Nanobody substitutions against an ABM domain-containing protein

A glutamate on a helix of the target, an ABM domain-containing protein, brings a negative charge to a site rich in nonpolar side chains. The binder, a nanobody, covers this helical surface with its framework and CDR loops, while its CDR3 also pairs with a neighbouring target strand.

Target sequence: MTTGSKAEVHVVAVLKARPGKGAALLEALEAIIPAVRREDGCIRYELTVDRADADRAVMLEVWRDEAALGRHETAAPFVSLAACFDELLAEPVALLKLQHRM

Starting nanobody: QVQLQESGGGLVQAGGSLRLSCTTSGRTSLIQTHSWFRQAPGEEREFVGAILAESGRKDYADSVKGRFTISRDNAKNTFYLQMNSLKTEDTAVYYCAAIVFEYEDIILISIYWGQGTQVTVSS

Computed backbone of the complex, before any changes:
């Protein structure tokens, strides 16, 4: 039975900070990570930063299924982070929902 | 683009109830999540609750669970915050917000805010 890996949703989310806001963006992202990792269906939630651009953060995520991702989207950690987007981000979050292949 | 306008704030005694409304306009079909926040003087803005546009799934901050209910009327492009059993600690400016997903070559996520409505709970 392969239901877990096929139902899993991989996510790449790119967050580009406004000039001077890179550190504040990383702090905001780091602050929610423990809570998000405790959410039901969160398999992976990792913060990375573009090696060529310290103002570009990338979240690498894996969710058990679409339902788990949907619950995350209404949960306090994500909604509270979204409340800071206007202050911190130079542009909208860019997000891909991905299917694992290999 | 989405515009939001709150209404229904006011003065109420502790133990009382109040219903806030948030009317949305513009590209409202792109709203993924409707949410309420509040901010008391000298404090950080605090998550109150949210509702998914598609499924209607709701989530609330622990401090308001069982007392506050979010609902929506899609025909009127309005969502609501019903506040019962109000406490003086609930005094704040209440903001509605909409998280919007735009489906371009990639998903683009933005947030839009109302201007806020004052709720004051007297003892």
């Amino acid at each position: 039975m392969t239901t877990g890996s096929k139902a899993e949703v991989h996510v790449v989310a790119v967050l580009k900070a406004r000039p001077g806001k890179g550190a504040a963006l990383l702090e905001a992202l780091e602050a929610i990570i423990p809570a998000v990792r405790r959410e039901d269906g969160c398999i992976r939630y990792e913060l990375t930063v573009d090696r060529a651009d310290a103002d570009r953060a990338v979240m690498l995520e894996v969710w058990r299924d679409e339902a788990a991702l949907g619950r995350h989207e209404t949960a306090a950690p994500f909604v509270s982070l979204a409340a800071c987007f206007d202050e911190l981000l130079a542009e909208p979050v860019a997000l891909l929902k991905l299917q694992h292949r290999m | 683009q989405v515009q939001l306008q709150e209404s229904g704030g006011g003065l109420v005694q502790a133990g009382g109830s109040l219903r806030l409304s948030c009317t949305t306009s513009g590209r409202t079909s792109l709203i993924q999540t409707h949410s309420w926040f509040r901010q008391a003087p000298g404090e950080e803005r605090e998550f109150v609750g949210a509702i998914l546009a598609e499924s209607g799934r709701k989530d609330y901050a622990d401090s308001v669970k069982g007392r506050f209910t979010i609902s929506r009327d899609n025909a009127k492009n309005t969502f609501y915050l019903q506040m019962n059993s109000l406490k003086t600690e609930d005094t704040a400016v209440y903001y509605c917000a909409a998280i919007v997903f735009e489906y371009e070559d990639i998903i683009l996520i933005s947030i839009y805010w109302g201007q806020g409505t004052q709720v004051t709970v007297s003892s």

Residues are numbered sequentially along each chain, not by an antibody scheme. Every structure and every effect on binding here is computed rather than measured. Each design is built on the current lead and compared with it, beginning with the starting nanobody.

1. F101Y+I106V changes two CDR3 residues: F101 rests against target E73, and I106 against target A94, L95 and L96. The predicted effect on binding, judged against the starting nanobody, is an improvement. Y101 offers E73 a hydrogen bond, while the smaller V106 keeps A94 and L96 but releases L95. Binder I99 also loses touch with target F78. Either substitution could be responsible, and both pass into the current lead.

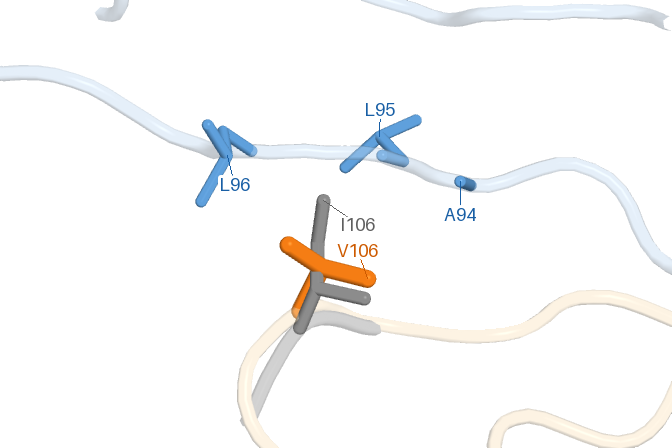
I106V beside target A94, L95 and L96, with the old side chain in gray, the new one in orange and target residues in blue. The close-ups each come from a single predicted structure, whose polar contacts are dashed; the text goes by what most predictions agree on, which may be fewer bonds.

2. Q32H replaces a CDR1 glutamine that hydrogen-bonds to target E73. In the model, this substitution seems to help binding. H32 keeps the hydrogen bond and also lies against the glutamate, so the ring probably adds close contact without sacrificing the polar interaction. It joins the current lead.

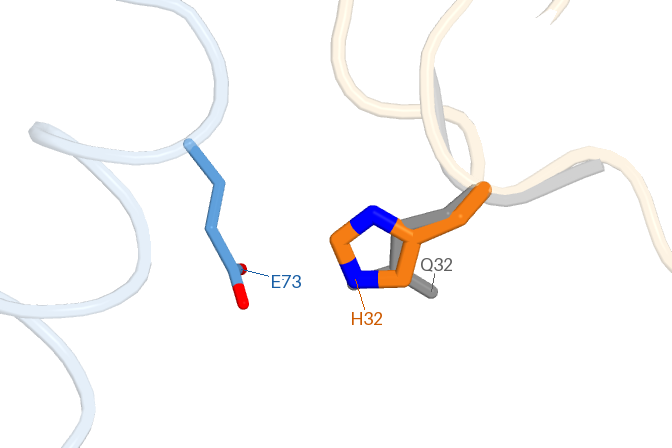
Q32H beside target E73.

3. I111T alters a CDR3 isoleucine that sits against target A82 and D86. Where it is made, predicted affinity falls sharply. T111 still touches A82 and hydrogen-bonds to its backbone, but no longer reaches D86. Binder W113 gains a hydrogen bond to the backbone of target A83, while binder D59 loses one to target T74. The new polar contacts apparently cannot replace isoleucine's nonpolar bulk, and I111 stays.

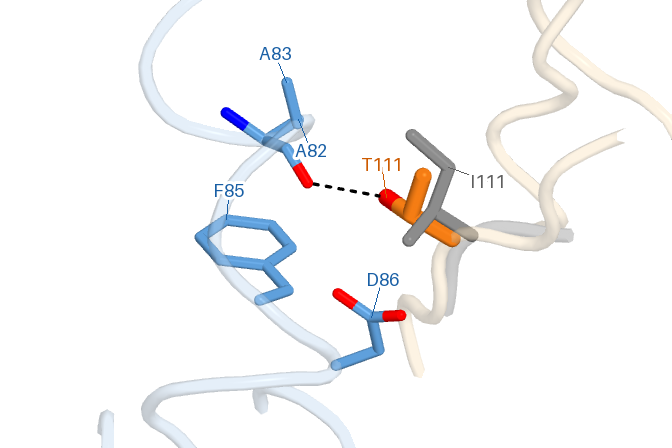
I111T with target A82, A83, F85 and D86.

4. I51Q changes a CDR2 residue that only grazes target T74. The change leaves computed affinity about the same. Q51 is equally peripheral, which may explain why a polar side chain can stand in for a nonpolar one. The current lead keeps I51.

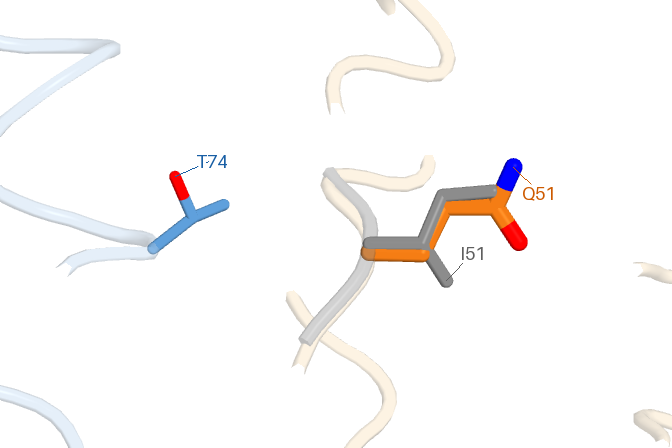
I51Q near target T74.

5. I99W enlarges a CDR3 residue lying against target V79 and A82. Its predicted effect on binding is a large reduction. W99 keeps both contacts and adds target F78, but the hydrogen bond between binder D59 and target T74 disappears. The bulky ring may shift the nanobody on the helix, so touching more residues need not mean fitting better. I99 is retained.

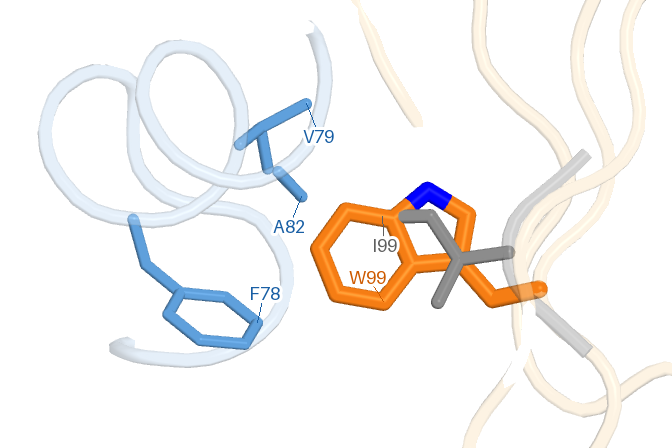
I99W with target F78, V79 and A82.

6. D59Y+S110L alters CDR2, where D59 touches and hydrogen-bonds to target T74, and CDR3, where S110 brushes target P92. In the model, the pair seems to hurt binding badly. Y59 preserves both interactions with T74, L110 settles against P92, and binder Y101 leans on target E73. However, binder A50 and R57 lose contact with target T74 and R71, respectively. The tyrosine may crowd CDR2, but the two substitutions cannot be judged separately, and neither is kept.

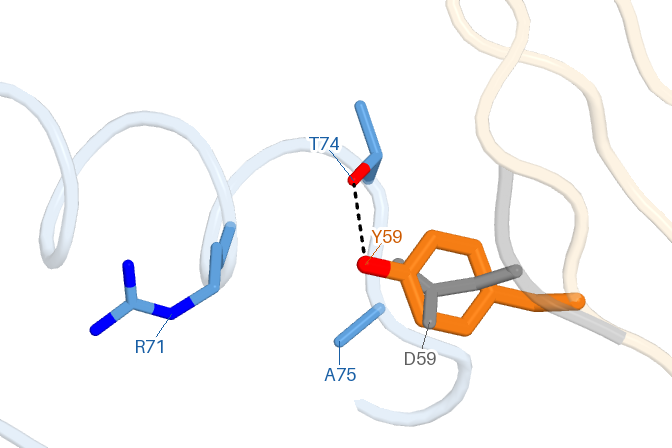
D59Y with target R71, T74 and A75.

7. I107G removes a CDR3 side chain that lies across target L95 and K97, at a residue whose backbone hydrogen-bonds to that of L95. With this substitution, modelled affinity drops steeply. The backbone bond survives, but both side-chain contacts vanish, and binder D59 parts from target T74. Strand pairing alone appears insufficient, and glycine may also loosen the loop. I107 stays.

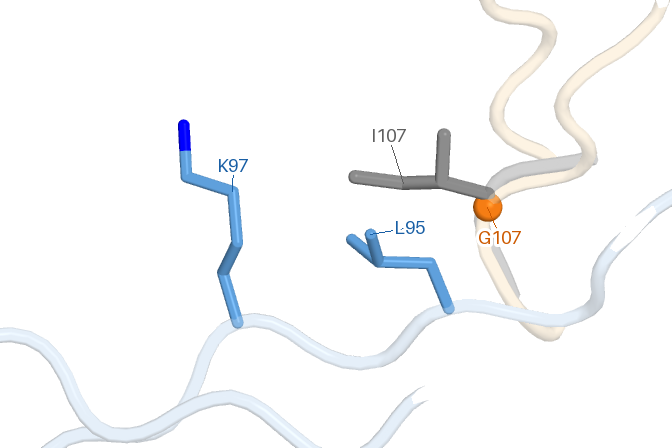
I107G beside target L95 and K97.

8. I51P+Y101E replaces I51, at the fringe of target T74, and Y101, which hydrogen-bonds to target E73. Together, the changes greatly decrease predicted affinity. E101 puts a negative charge beside E73. CDR2 also rearranges: A50 and L52 leave target T74, A53 takes it up, L52 moves to target A75, and R57 leaves target R71. Charge repulsion and distortion by proline are both plausible causes, and the pair is set aside.

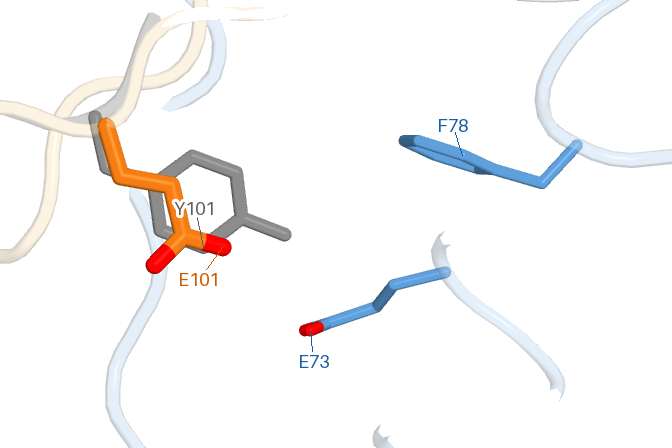
Y101E with target E73 and F78.

9. H32D replaces the CDR1 histidine that touches and hydrogen-bonds to target E73. Judged against the current lead, the computed effect is a large loss of binding. D32 makes neither interaction and brings its carboxylate close to that of E73. With no other substitution involved, repulsion and the lost contacts are the likely explanation. H32 remains.

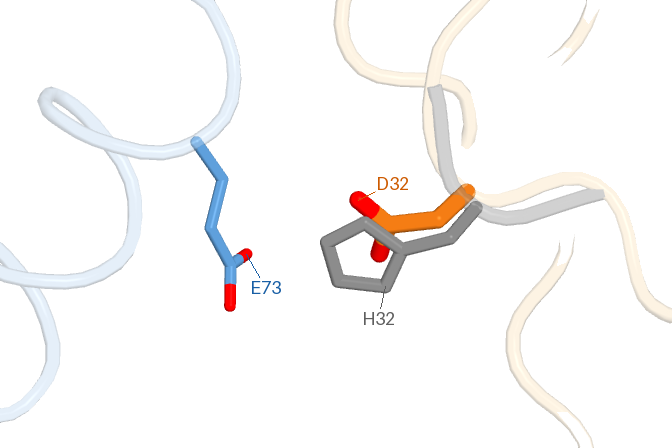
H32D beside target E73.

10. H32R puts a positive side chain in place of the same histidine, the partner of target E73. The substitution seems roughly neutral for predicted binding. R32 forms a salt bridge with E73 but also approaches the positive target K97. That repulsion, with the loss of the ring's close contact, may cancel the attraction. The current lead keeps H32.

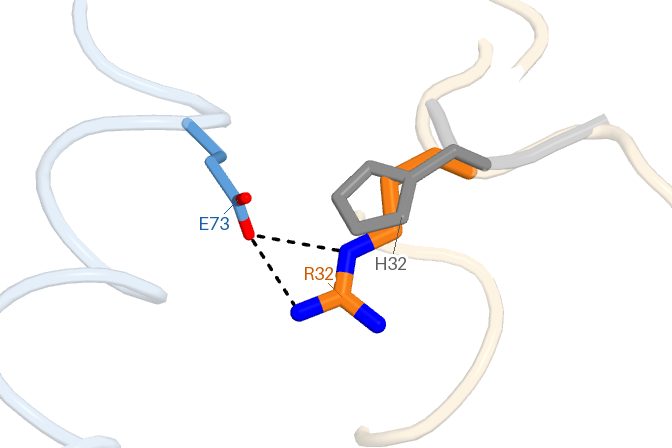
H32R beside target E73.

11. T33V changes a CDR1 threonine that scarcely reaches target E73 and T74. Where it is made, predicted affinity climbs. V33 fits against both residues. Valine has nearly threonine's shape, with a methyl in place of the hydroxyl, so it probably suits the carbon portions of these polar neighbours better. V33 enters the current lead.

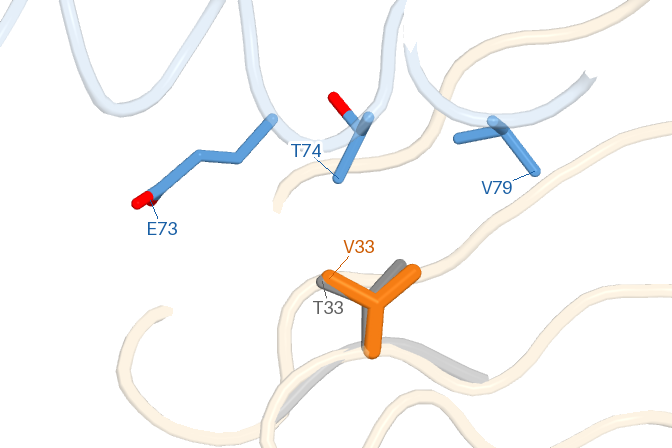
T33V with target E73, T74 and V79.

12. Y101F removes the CDR3 hydroxyl that hydrogen-bonds to target E73. The change does not appreciably alter computed affinity. F101 rests against E73 instead, suggesting that the ring is enough. This hints that I106V mattered more in design 1, although the surrounding sequence has since changed. Y101 stays.

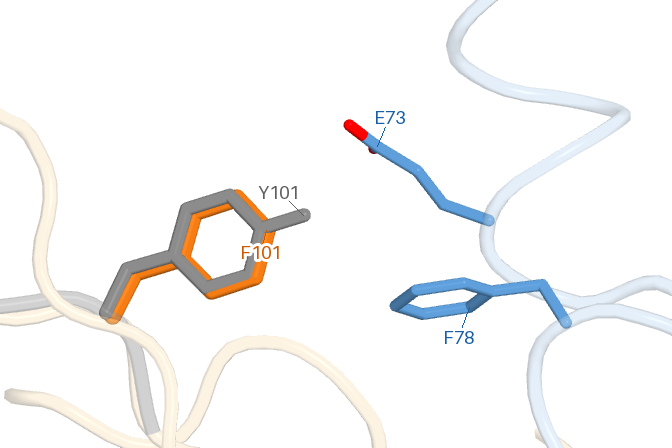
Y101F with target E73 and F78.

13. Y101F+E104T again replaces the tyrosine bonded to target E73, along with a CDR3 glutamate that has no lasting target contact. The predicted effect on binding is about neutral. F101 lies against E73, T104 finds no partner, and binder R57 comes near the like-charged target R71. These shifts appear to cost little overall, and neither substitution is adopted.

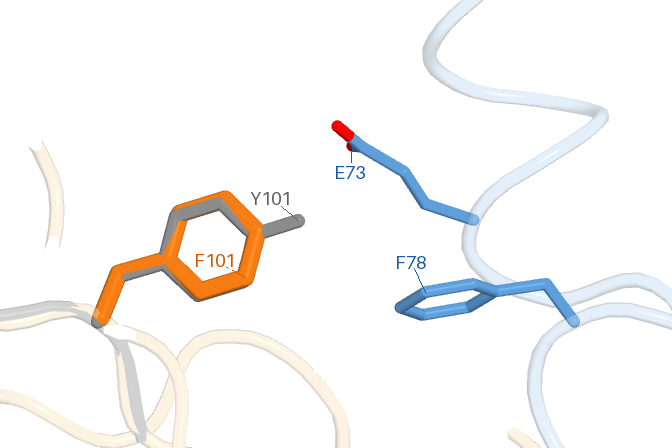
Y101F, from the paired design, with target E73 and F78.

14. E104T alone changes that CDR3 glutamate, which makes no consistent contact with the target. In the model, it seems to make little difference to binding. T104 is just as unengaged, so the charge here is probably too remote to matter. E104 remains.

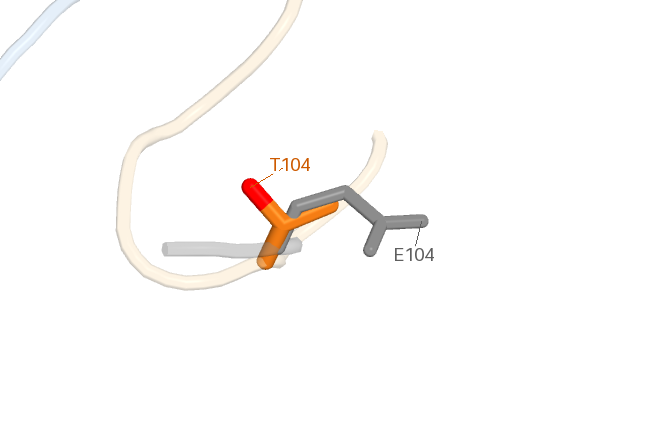
E104T, with no target residue close enough to be drawn.

15. H34M replaces a CDR1 histidine with no regular partner on the target. Where it is made, expected affinity is essentially preserved. M34 gains no contact either, so being next in sequence to interface residues apparently does not make a position influential. The current lead keeps H34.

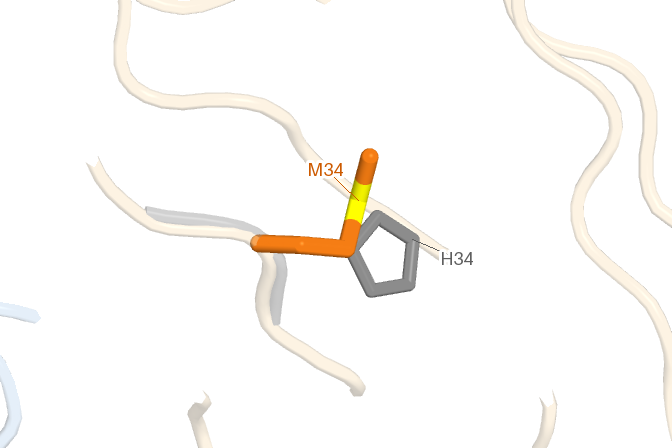
H34M, with no target residue near enough to be shown.

16. S110T adds a methyl group to the CDR3 serine that skims target P92. The change leaves predicted affinity much as it was. T110 makes fuller contact with P92, but this small patch at the edge of the site seems to contribute little. S110 stays.

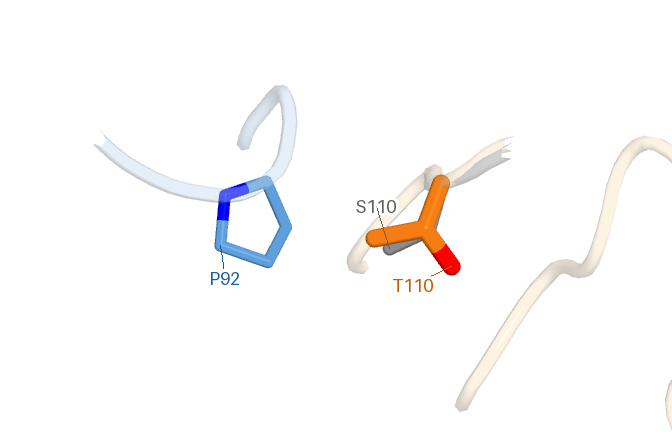
S110T beside target P92.

17. H32R+S35Y changes two CDR1 residues: H32, which touches and hydrogen-bonds to target E73, and S35, which just reaches target V79. The computed effect on binding is a reduction. R32 lies against E73 and forms a salt bridge with it, again near target K97, while Y35 meets V79 and hydrogen-bonds to the E73 backbone. Binder I99 and I111 gain target F85, but binder V33, F37 and F47 lose target T74, S80 and A76, respectively. Since H32R alone is neutral on an earlier lead, crowding by tyrosine is the likelier cause. Neither is kept.

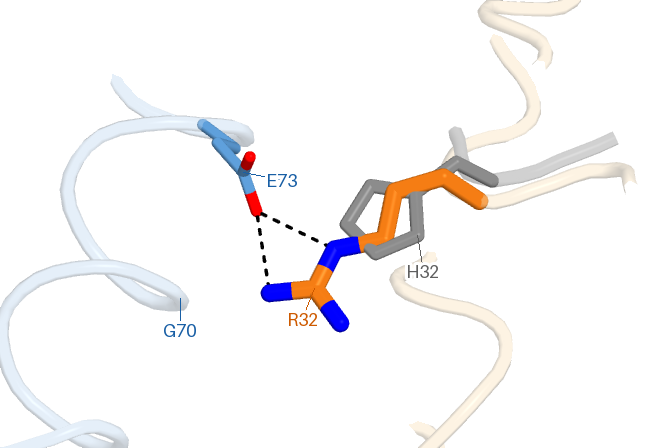
H32R with target G70 and E73.

18. V100P+E104T alters two CDR3 residues, neither in sustained contact with the target. The pair seems about neutral for modelled binding. Both new residues remain unengaged. Binder Y101 leans on target E73, while binder I99 releases target V79 and A82, and binder I109 no longer rests against target V93. The contacts do not explain why these losses cost so little. The current lead is unchanged.

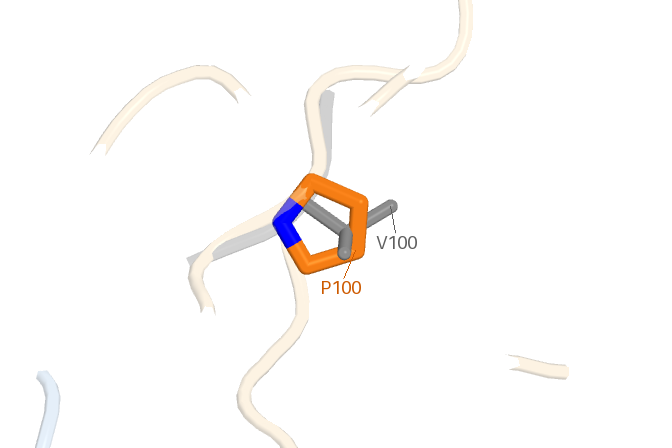
V100P, with no target residue close enough to be drawn.

19. I111K puts a charged side chain where CDR3 isoleucine rests against target A82. With this substitution, predicted affinity falls a long way. K111 touches target A82 and F85, but binder I99 trades target V79 for F78, binder V33 loses target T74, and binder R57 nears the like-charged target R71. As with threonine, a polar group seems poorly suited to this spot, and I111 stays.

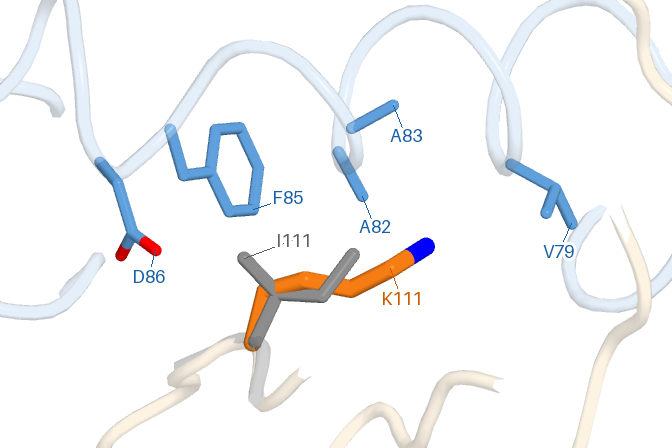
I111K with target V79, A82, A83, F85 and D86.

The best overall is design 11, which carries Q32H+T33V+F101Y+I106V. It is predicted to bind far better than the starting nanobody, and its interface is modelled with confidence.

Final nanobody: QVQLQESGGGLVQAGGSLRLSCTTSGRTSLIHVHSWFRQAPGEEREFVGAILAESGRKDYADSVKGRFTISRDNAKNTFYLQMNSLKTEDTAVYYCAAIVYEYEDVILISIYWGQGTQVTVSS

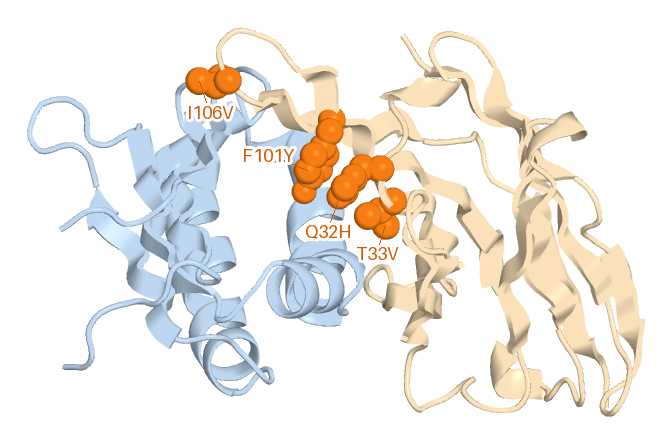
The whole final complex, with the target in pale blue, the nanobody in pale orange and the side chains that differ from the start as orange spheres.

Around target E73, the predictions favor histidine or arginine at binder position 32, a small nonpolar valine at 33, and either tyrosine or phenylalanine at 101. They disfavor an acid beside this glutamate, clearly at 32 and possibly at 101. Nearby, binder A50, L52 and D59 gather around target T74, and several designs with much weaker predicted binding disturb this cluster.

Along target A76 to A83, the predictions favor isoleucine at binder positions 99 and 111, alongside the framework aromatics F37, F47 and W113, which are not varied here. Polar or charged residues at 111 are best avoided, as is added bulk at 99 and probably at 35.

On the target strand from V93 to K97, the favored design pairs backbones through binder I107 and I109 and supplies nonpolar side chains from 106 to 109, with the side chain at 107 well worth keeping. By contrast, the single substitutions at peripheral binder positions 34, 51, 104 and 110 leave predicted binding about where it is.